# Shaping a minibinder against SUS1

The binder covers a long, mostly helical surface of SUS1, a transcription and mRNA export factor from Dipodascaceae, where nonpolar patches lie among charged side chains. The starting minibinder has 74 residues and meets this surface with two helices.

Target sequence: MSSVEEIKVQVHEKLVETGEYDSLQAQLRLKLVESGWFDNVNRLALDKLSTEENPQFDLIAQSLEDQALSLVPDSVKIEMLQKIRKFLDNWTADNSN

Starting binder: SKTLRERLEEIVERFIEEARREMRRRVRRVAEEVEGASRGERERGMEEVIEIVIDFALEMLLSKKIGEVILENS

Co-folded model of the target and the binder:
Amino acid sequence: MSSVEEIKVQVHEKLVETGEYDSLQAQLRLKLVESGWFDNVNRLALDKLSTEENPQFDLIAQSLEDQALSLVPDSVKIEMLQKIRKFLDNWTADNSN
Amino acid sequence: SKTLRERLEEIVERFIEEARREMRRRVRRVAEEVEGASRGERERGMEEVIEIVIDFALEMLLSKKIGEVILENS
Repeated sequence: MSSVEEIKVQVHEKLVETGEYDSLQAQLRLKLVESGWFDNVNRLALDKLSTEENPQFDLIAQSLEDQALSLVPDSVKIEMLQKIRKFLDNWTADNSN
Repeated sequence: SKTLRERLEEIVERFIEEARREMRRRVRRVAEEVEGASRGERERGMEEVIEIVIDFALEMLLSKKIGEVILENS
């Protein structure tokens, strides 16, 4: 395992161990709901179900994957970056002592 | 030779691809469970699919943002 892989794994494991990974996921989900993202994804799925004569769940999921990622507001991405930076800054400061 | 950024991006993309494969496996399982089912059961299956896609999107976004922060501290 390369040193970069070790760092990525260590960061991921620390986030999970402290409960912060779950907290970040919950906060991200809430921000996406508040922005209307969840409603948009639901509407896309329901449109596919109602307009297609023989809807295929795999193809609908694939379409949702592409659309869901493009619909994420930049403000949400920026807020999540700030939270992750704060966590890692605090963690590295604690370890430096 | 590859830069630190390129190596980290490859690791993040590998993680995302593994998560995508798991997401698609879960979706296929739901699709099989509702094959031939009533309209109400298929609608509930689609609600489950939406949640599966959401879980994948969250994992992908978090993994990418974690990678970005790691690069900042390198």

All structures and binding outcomes here are predictions, with no experimental measurements behind them.

## 1. Met46Ile + Ile54Val

On binder helix 2, Met46 touches target Ala45, Phe57 and Ile60, while Ile54 touches target Arg29, Trp37 and Phe38. Does Met46Ile + Ile54Val cost any binding?

Result: No cost; predicted binding holds. Ile46 keeps target Phe57 and Val54 keeps target Trp37 and Phe38, so these aromatic contacts may suffice. The starting design remains the best design so far, since only improvements are carried forward.

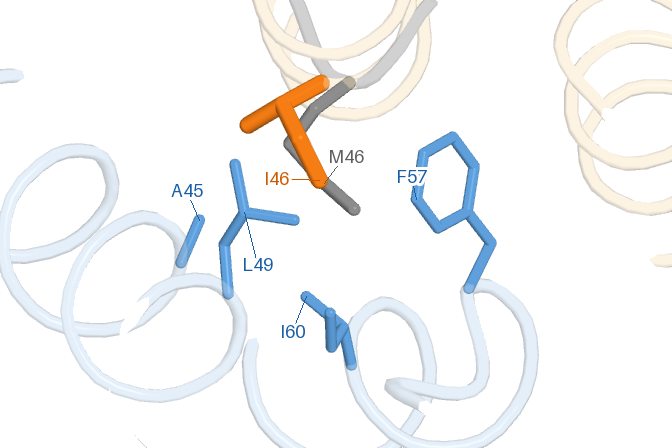
Met46Ile, with the old side chain gray, the new one orange, and target Ala45, Leu49, Phe57 and Ile60 blue. Throughout, dashed lines are the polar contacts of just the one model drawn; only those that persist from model to model count as bonds in the text.

## 2. Ile66Leu

Ile66, late in binder helix 2, nestles against target Lys8, Val11, Leu15 and Ile84. Would we regret ordering Ile66Leu?

Result: Probably; modelled binding gets worse. Leucine loses target Leu15 and Ile84. The two side chains are the same size, which suggests that the site prefers isoleucine's branching.

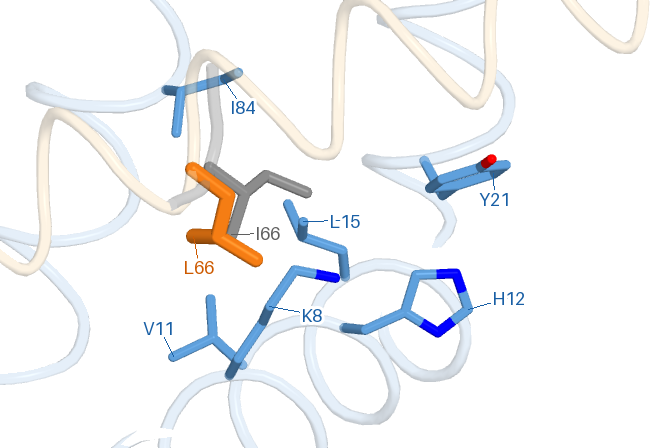
Ile66Leu among target Lys8, Val11, Leu15 and Ile84.

## 3. Met60Gln

Met60 on binder helix 2 rests against target Leu69. Gain, loss or no change from Met60Gln?

Result: No change is predicted. Glutamine, polar but similarly long, still reaches target Leu69, which may be all this position requires.

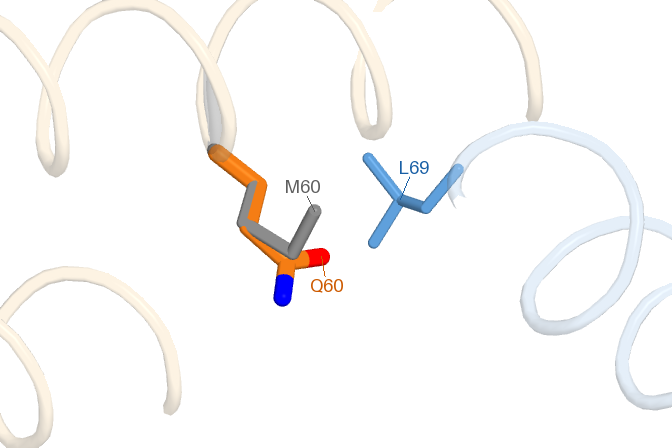
Met60Gln beside target Leu69.

## 4. Val34Thr + Ser63Thr

Val34 on binder helix 1 contacts target Phe57, and Ser63 on helix 2 grazes target Lys8. How would Val34Thr + Ser63Thr change engagement with the target?

Result: Computed engagement is unchanged. Each threonine only brushes its partner, so close packing at binder position 34 seems dispensable.

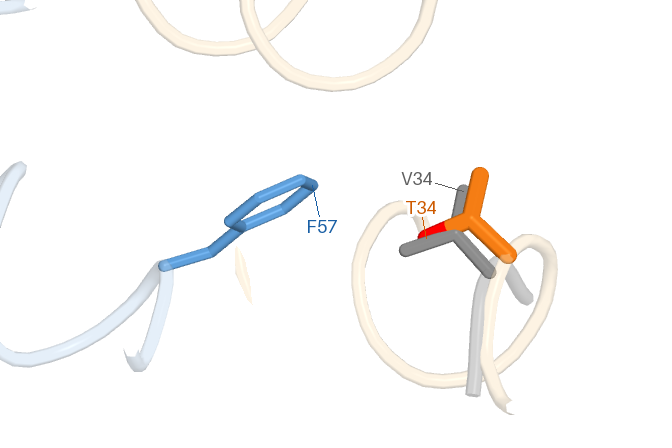
Val34Thr beside target Phe57.

## 5. Val53Ile

Val53, midway along binder helix 2, sits against target Ala61 and Leu64. What is the binding outcome of Val53Ile?

Result: A large predicted improvement, and this candidate becomes the best design so far. Ile53 meets target Leu64, Glu65, Ala68 and Leu69. The binder shifts, bringing its Phe15 onto target Val4, Glu5 and Lys8, while its Arg20 loses a salt bridge to target Glu65. The added carbon probably fills the site better and favors the new seating.

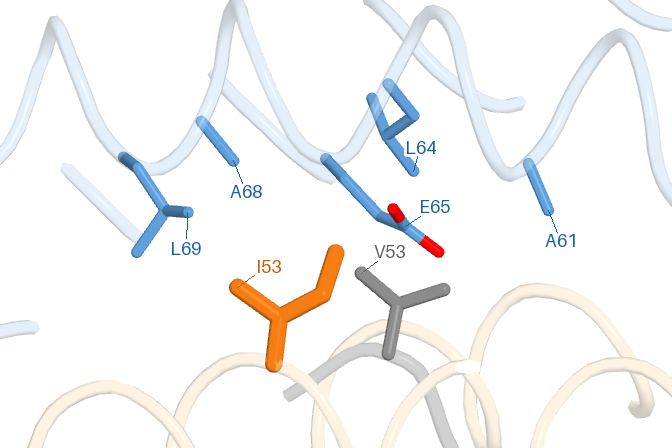
Val53Ile among target Ala61, Leu64, Glu65, Ala68 and Leu69.

## 6. Glu51Met + Glu72Gln

On binder helix 2, Glu51 and Glu72 form salt bridges with target Arg29 and Arg85, respectively. Does Glu51Met + Glu72Gln compromise binding relative to the best design so far?

Result: No, it is predicted to match it. Met51 lies against target Arg29 and Phe38, Gln72 hydrogen-bonds to target Arg85, and binder Asp55 takes over the bridge to Arg29. These replacements may offset the lost charges.

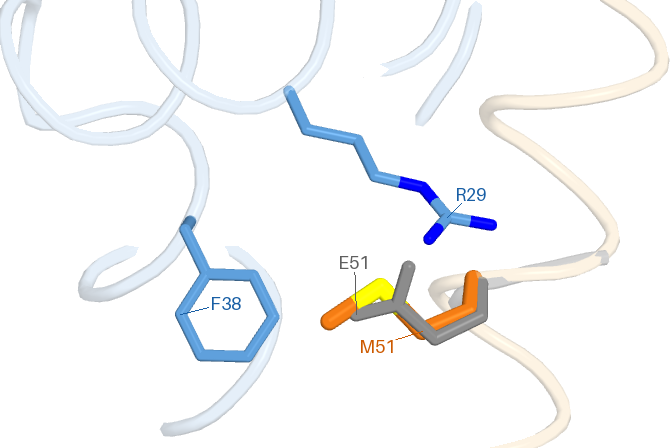
Glu51Met beside target Arg29 and Phe38.

## 7. Leu8Ile

Leu8, early in binder helix 1, leans on target Val4. Does Leu8Ile cost us anything?

Result: No; binding is expected to hold. Isoleucine hardly reaches target Val4, suggesting that this contact contributes little.

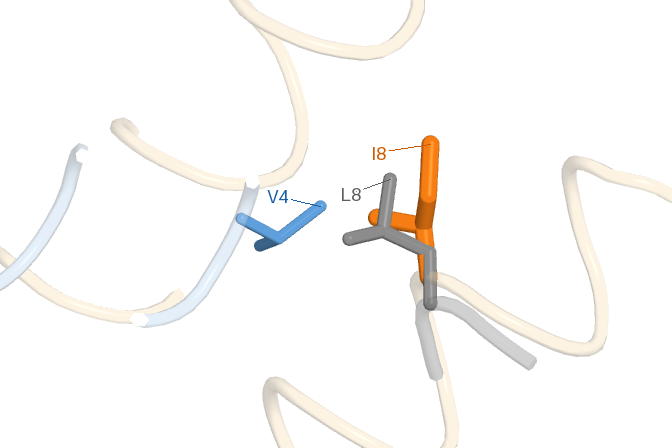
Leu8Ile beside target Val4.

## 8. Arg14Val

Arg14 on binder helix 1 makes a salt bridge with target Glu5. Is Arg14Val a swap we would regret?

Result: Not really; predicted binding is unchanged. Valine finds no lasting partner on the target. The bridge may be worth little because water competes for both charges.

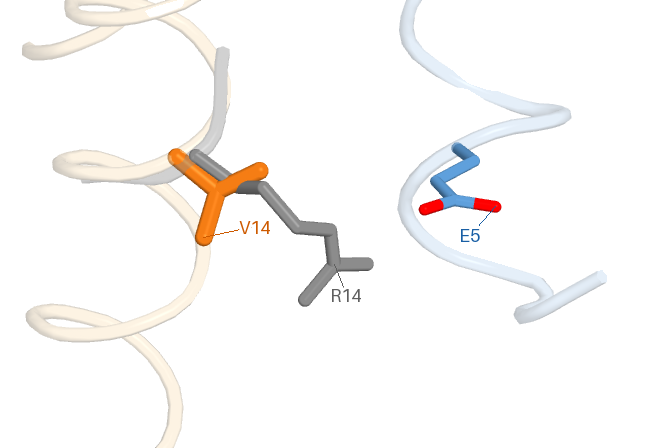
Arg14Val with target Glu5.

## 9. Met46Phe + Lys65Trp

Binder Met46 now contacts target Ala45, Leu49, Phe57, Ile60, Ala61 and Leu64. Further along helix 2, binder Lys65 lies across target Leu81, Ile84, Arg85 and Leu88, near the arginine's like charge. Gain, loss or no change from Met46Phe + Lys65Trp?

Result: A predicted loss. Phe46 retains only target Leu49 and Phe57, while Trp65 meets target Leu28, Val72, Lys77, Met80 and Leu81. The binder moves, and its Phe15 leaves target Val4 and Glu5. Bulky rings may disturb the seating, though neither swap can be blamed alone.

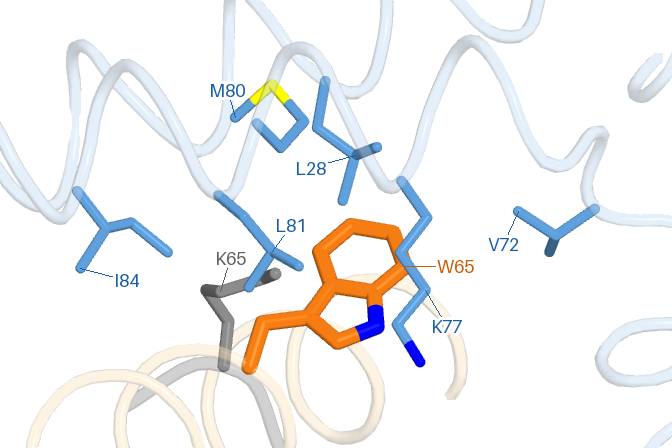
Lys65Trp, with the old binder overlaid on the new pose, near target Leu28, Val72, Lys77, Met80 and Leu81.

## 10. Arg39Leu

Arg39, early in binder helix 2, touches target Ser50. How would Arg39Leu change engagement?

Result: It leaves modelled engagement unchanged. Leucine merely skims target Leu49, so the arginine's contact appears unnecessary.

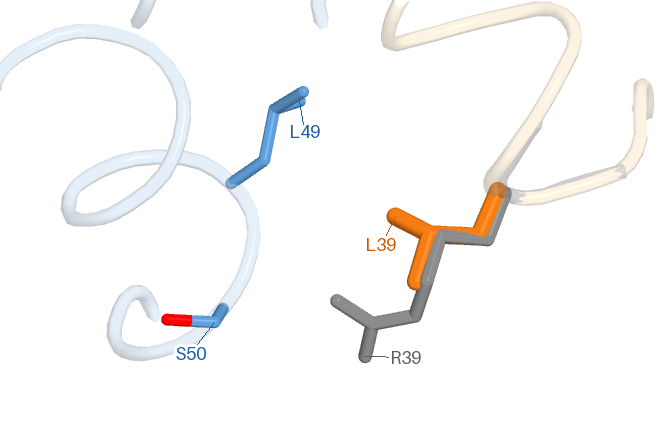
Arg39Leu near target Leu49 and Ser50.

## 11. Leu61Val

Leu61 on binder helix 2 fits against target Lys77, Met80 and Leu81. What is the outcome of Leu61Val?

Result: A large reduction in predicted binding. Valine keeps only target Leu81, and binder Lys65 loses target Leu88. The shorter side chain probably leaves a gap in the nonpolar packing.

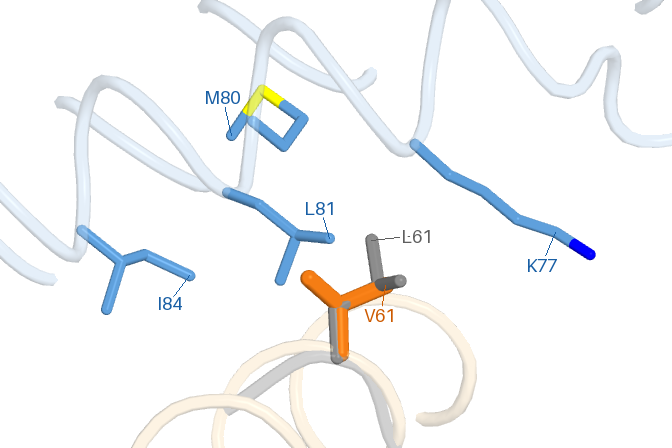
Leu61Val among target Lys77, Met80, Leu81 and Ile84.

## 12. Ser63Trp + Ile70Val

Binder Ser63 grazes target Lys8, while Ile70, near the binder's end, contacts target Val4 and Ile7. Does Ser63Trp + Ile70Val compromise binding?

Result: Yes, computed binding suffers. Trp63 settles against target Lys8, but Val70 has no stable target contact. Lost reach at position 70 is a plausible cause, although tryptophan's bulk could also contribute.

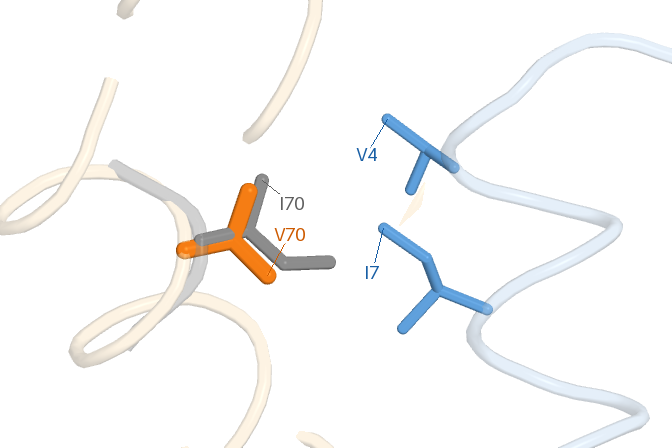
Ile70Val near target Val4 and Ile7.

## 13. Leu61Phe

Binder Leu61 touches target Lys77, Met80 and Leu81. Does Leu61Phe cost any binding?

Result: No cost is predicted. Phenylalanine preserves those contacts and adds target Leu28. Taken with the valine result, this suggests that the position needs at least leucine's reach and gains little from more.

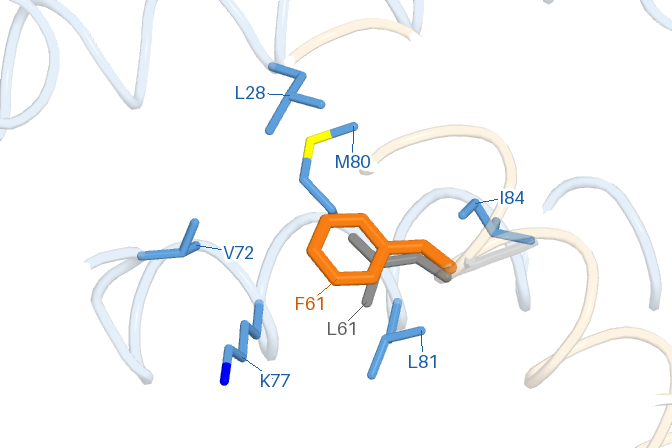
Leu61Phe among target Leu28, Lys77, Met80 and Leu81.

## 14. Arg24Lys + Arg39Lys

Arg24 on binder helix 1 forms a salt bridge with target Glu65, and binder Arg39 touches target Ser50. Would we regret ordering Arg24Lys + Arg39Lys?

Result: Not really; expected binding stays about the same. Lys24 maintains the bridge, while Lys39 scarcely meets target Ser50. Neither position seems to require arginine specifically.

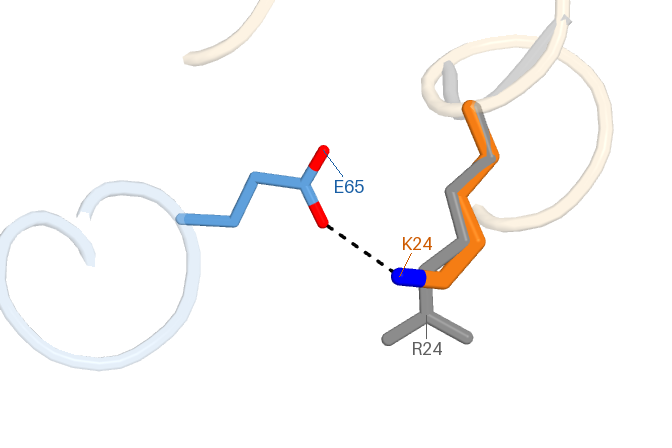
Arg24Lys beside target Glu65.

## 15. Ile50Val

Ile50 on binder helix 2 is tucked against target Trp37, Phe38, Val41 and Asn42. Gain, loss or no change from Ile50Val?

Result: A loss in modelled binding. Valine keeps the aromatic partners but misses target Val41 and Asn42, and binder Met46 loses target Ala61. Isoleucine's extra carbon probably helps fill this patch.

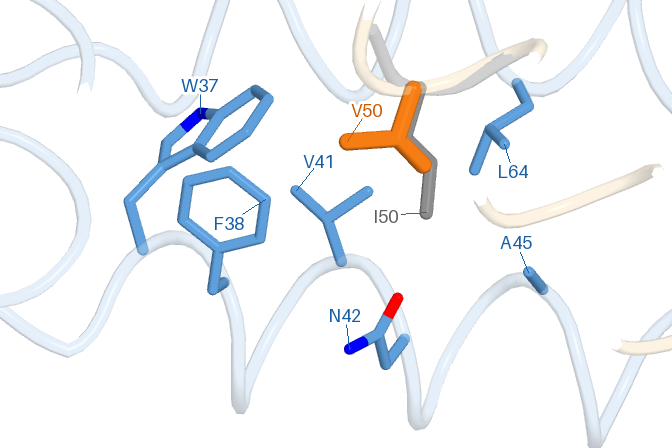
Ile50Val among target Trp37, Phe38, Val41 and Asn42.

## 16. Arg42Met + Lys65Glu

On binder helix 2, Arg42 rests on target Leu49 and Phe57, while Lys65 contacts target Leu81, Ile84, Arg85 and Leu88. How would Arg42Met + Lys65Glu change engagement?

Result: It strengthens predicted engagement, and both swaps join the best design so far. Both new residues keep the old partners, Glu65 adds a salt bridge with target Arg85, and binder Arg39 hydrogen-bonds to the backbone of target Leu49. Turning repulsion into attraction is a likely explanation, but no candidate isolates either swap.

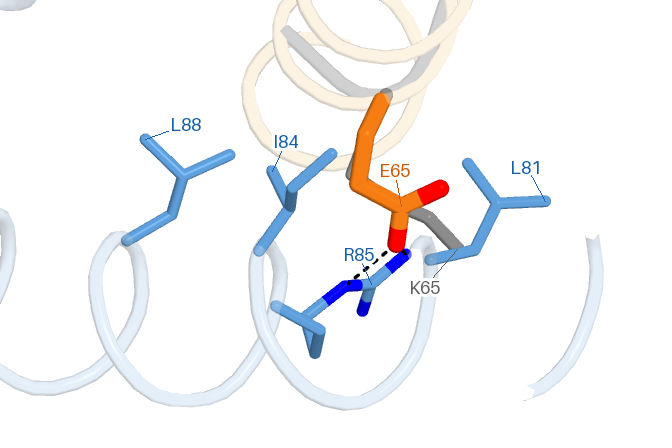
Lys65Glu among target Leu81, Ile84, Arg85 and Leu88.

## 17. Glu47Asn + Glu59Asn

On binder helix 2, Glu47 brushes target Asn42, while Glu59 hydrogen-bonds to target His12 and Tyr21 and leans on the tyrosine. What is the binding outcome of Glu47Asn + Glu59Asn?

Result: No meaningful shift is predicted. Asn47 still only brushes target Asn42, and Asn59 keeps just the bond to target Tyr21. Binder Asp55 also bonds to that tyrosine, perhaps compensating.

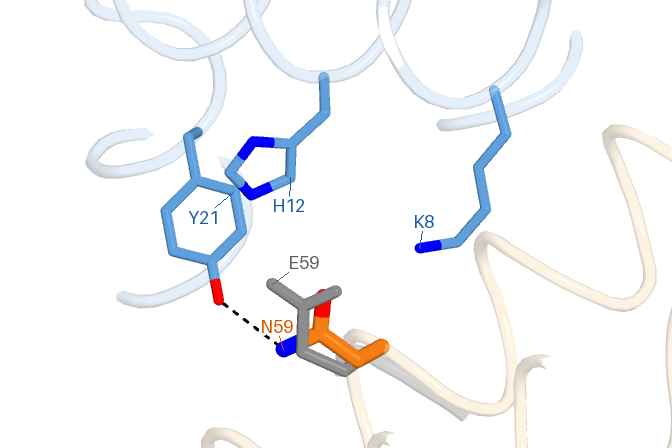
Glu59Asn near target Lys8, His12 and Tyr21.

## 18. Glu59Lys

Binder Glu59 hydrogen-bonds to target His12 and Tyr21. Does Glu59Lys compromise binding relative to the best design so far?

Result: No, computed binding matches it. Lysine loses both bonds and only grazes target Tyr21, which binder Asp55 again picks up. Tolerance of a reversed charge suggests that these polar contacts are replaceable.

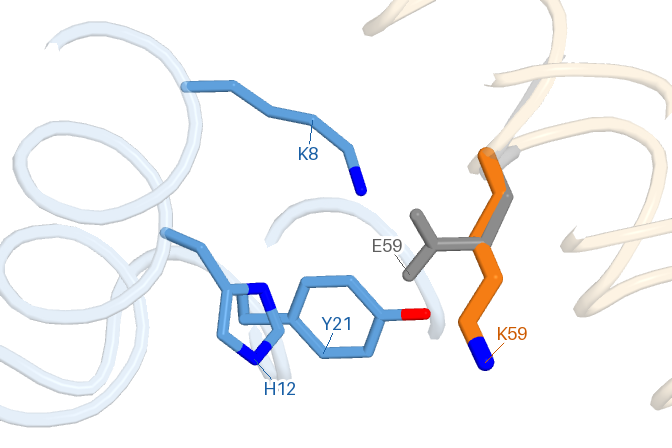
Glu59Lys near target Lys8, His12 and Tyr21.

## What SUS1 wants from a binder

The best design overall carries Arg42Met + Val53Ile + Lys65Glu. It is predicted to bind far better than the start, with a confidently modelled interface.

Final binder: SKTLRERLEEIVERFIEEARREMRRRVRRVAEEVEGASRGEMERGMEEVIEIIIDFALEMLLSKEIGEVILENS

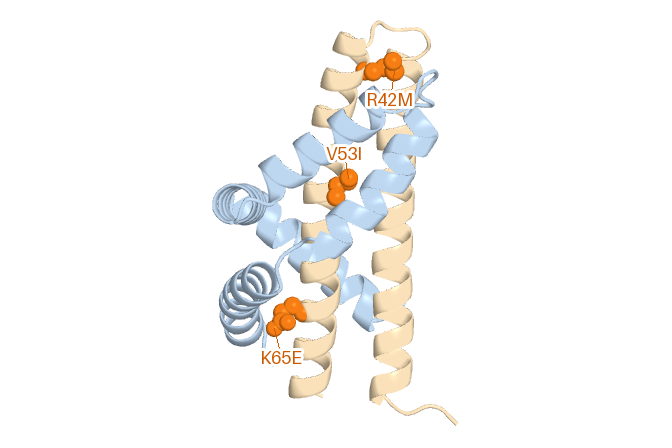
The final complex, with the target pale blue, the binder pale orange and side chains that differ from the start as orange spheres.

The predictions favor closely fitted nonpolar side chains along binder helix 2. They favor isoleucine at position 50 against target Trp37, Phe38 and Val41, at 53 against target Leu64, Ala68 and Leu69, and at 66 near target Val11. Binder position 61 needs the reach of leucine or phenylalanine to meet target Lys77 and Met80. Binder Glu65, facing target Arg85, is favored in combination with Met42. The swaps tried on helix 1, and at binder positions 39, 47, 51, 54, 59, 60 and 72, make little predicted difference.

The predictions argue against valine at binder positions 50, 53 and 61, and leucine at 66. They also disfavor Met46Phe + Lys65Trp and Ser63Trp + Ile70Val as pairs, without showing which member is responsible.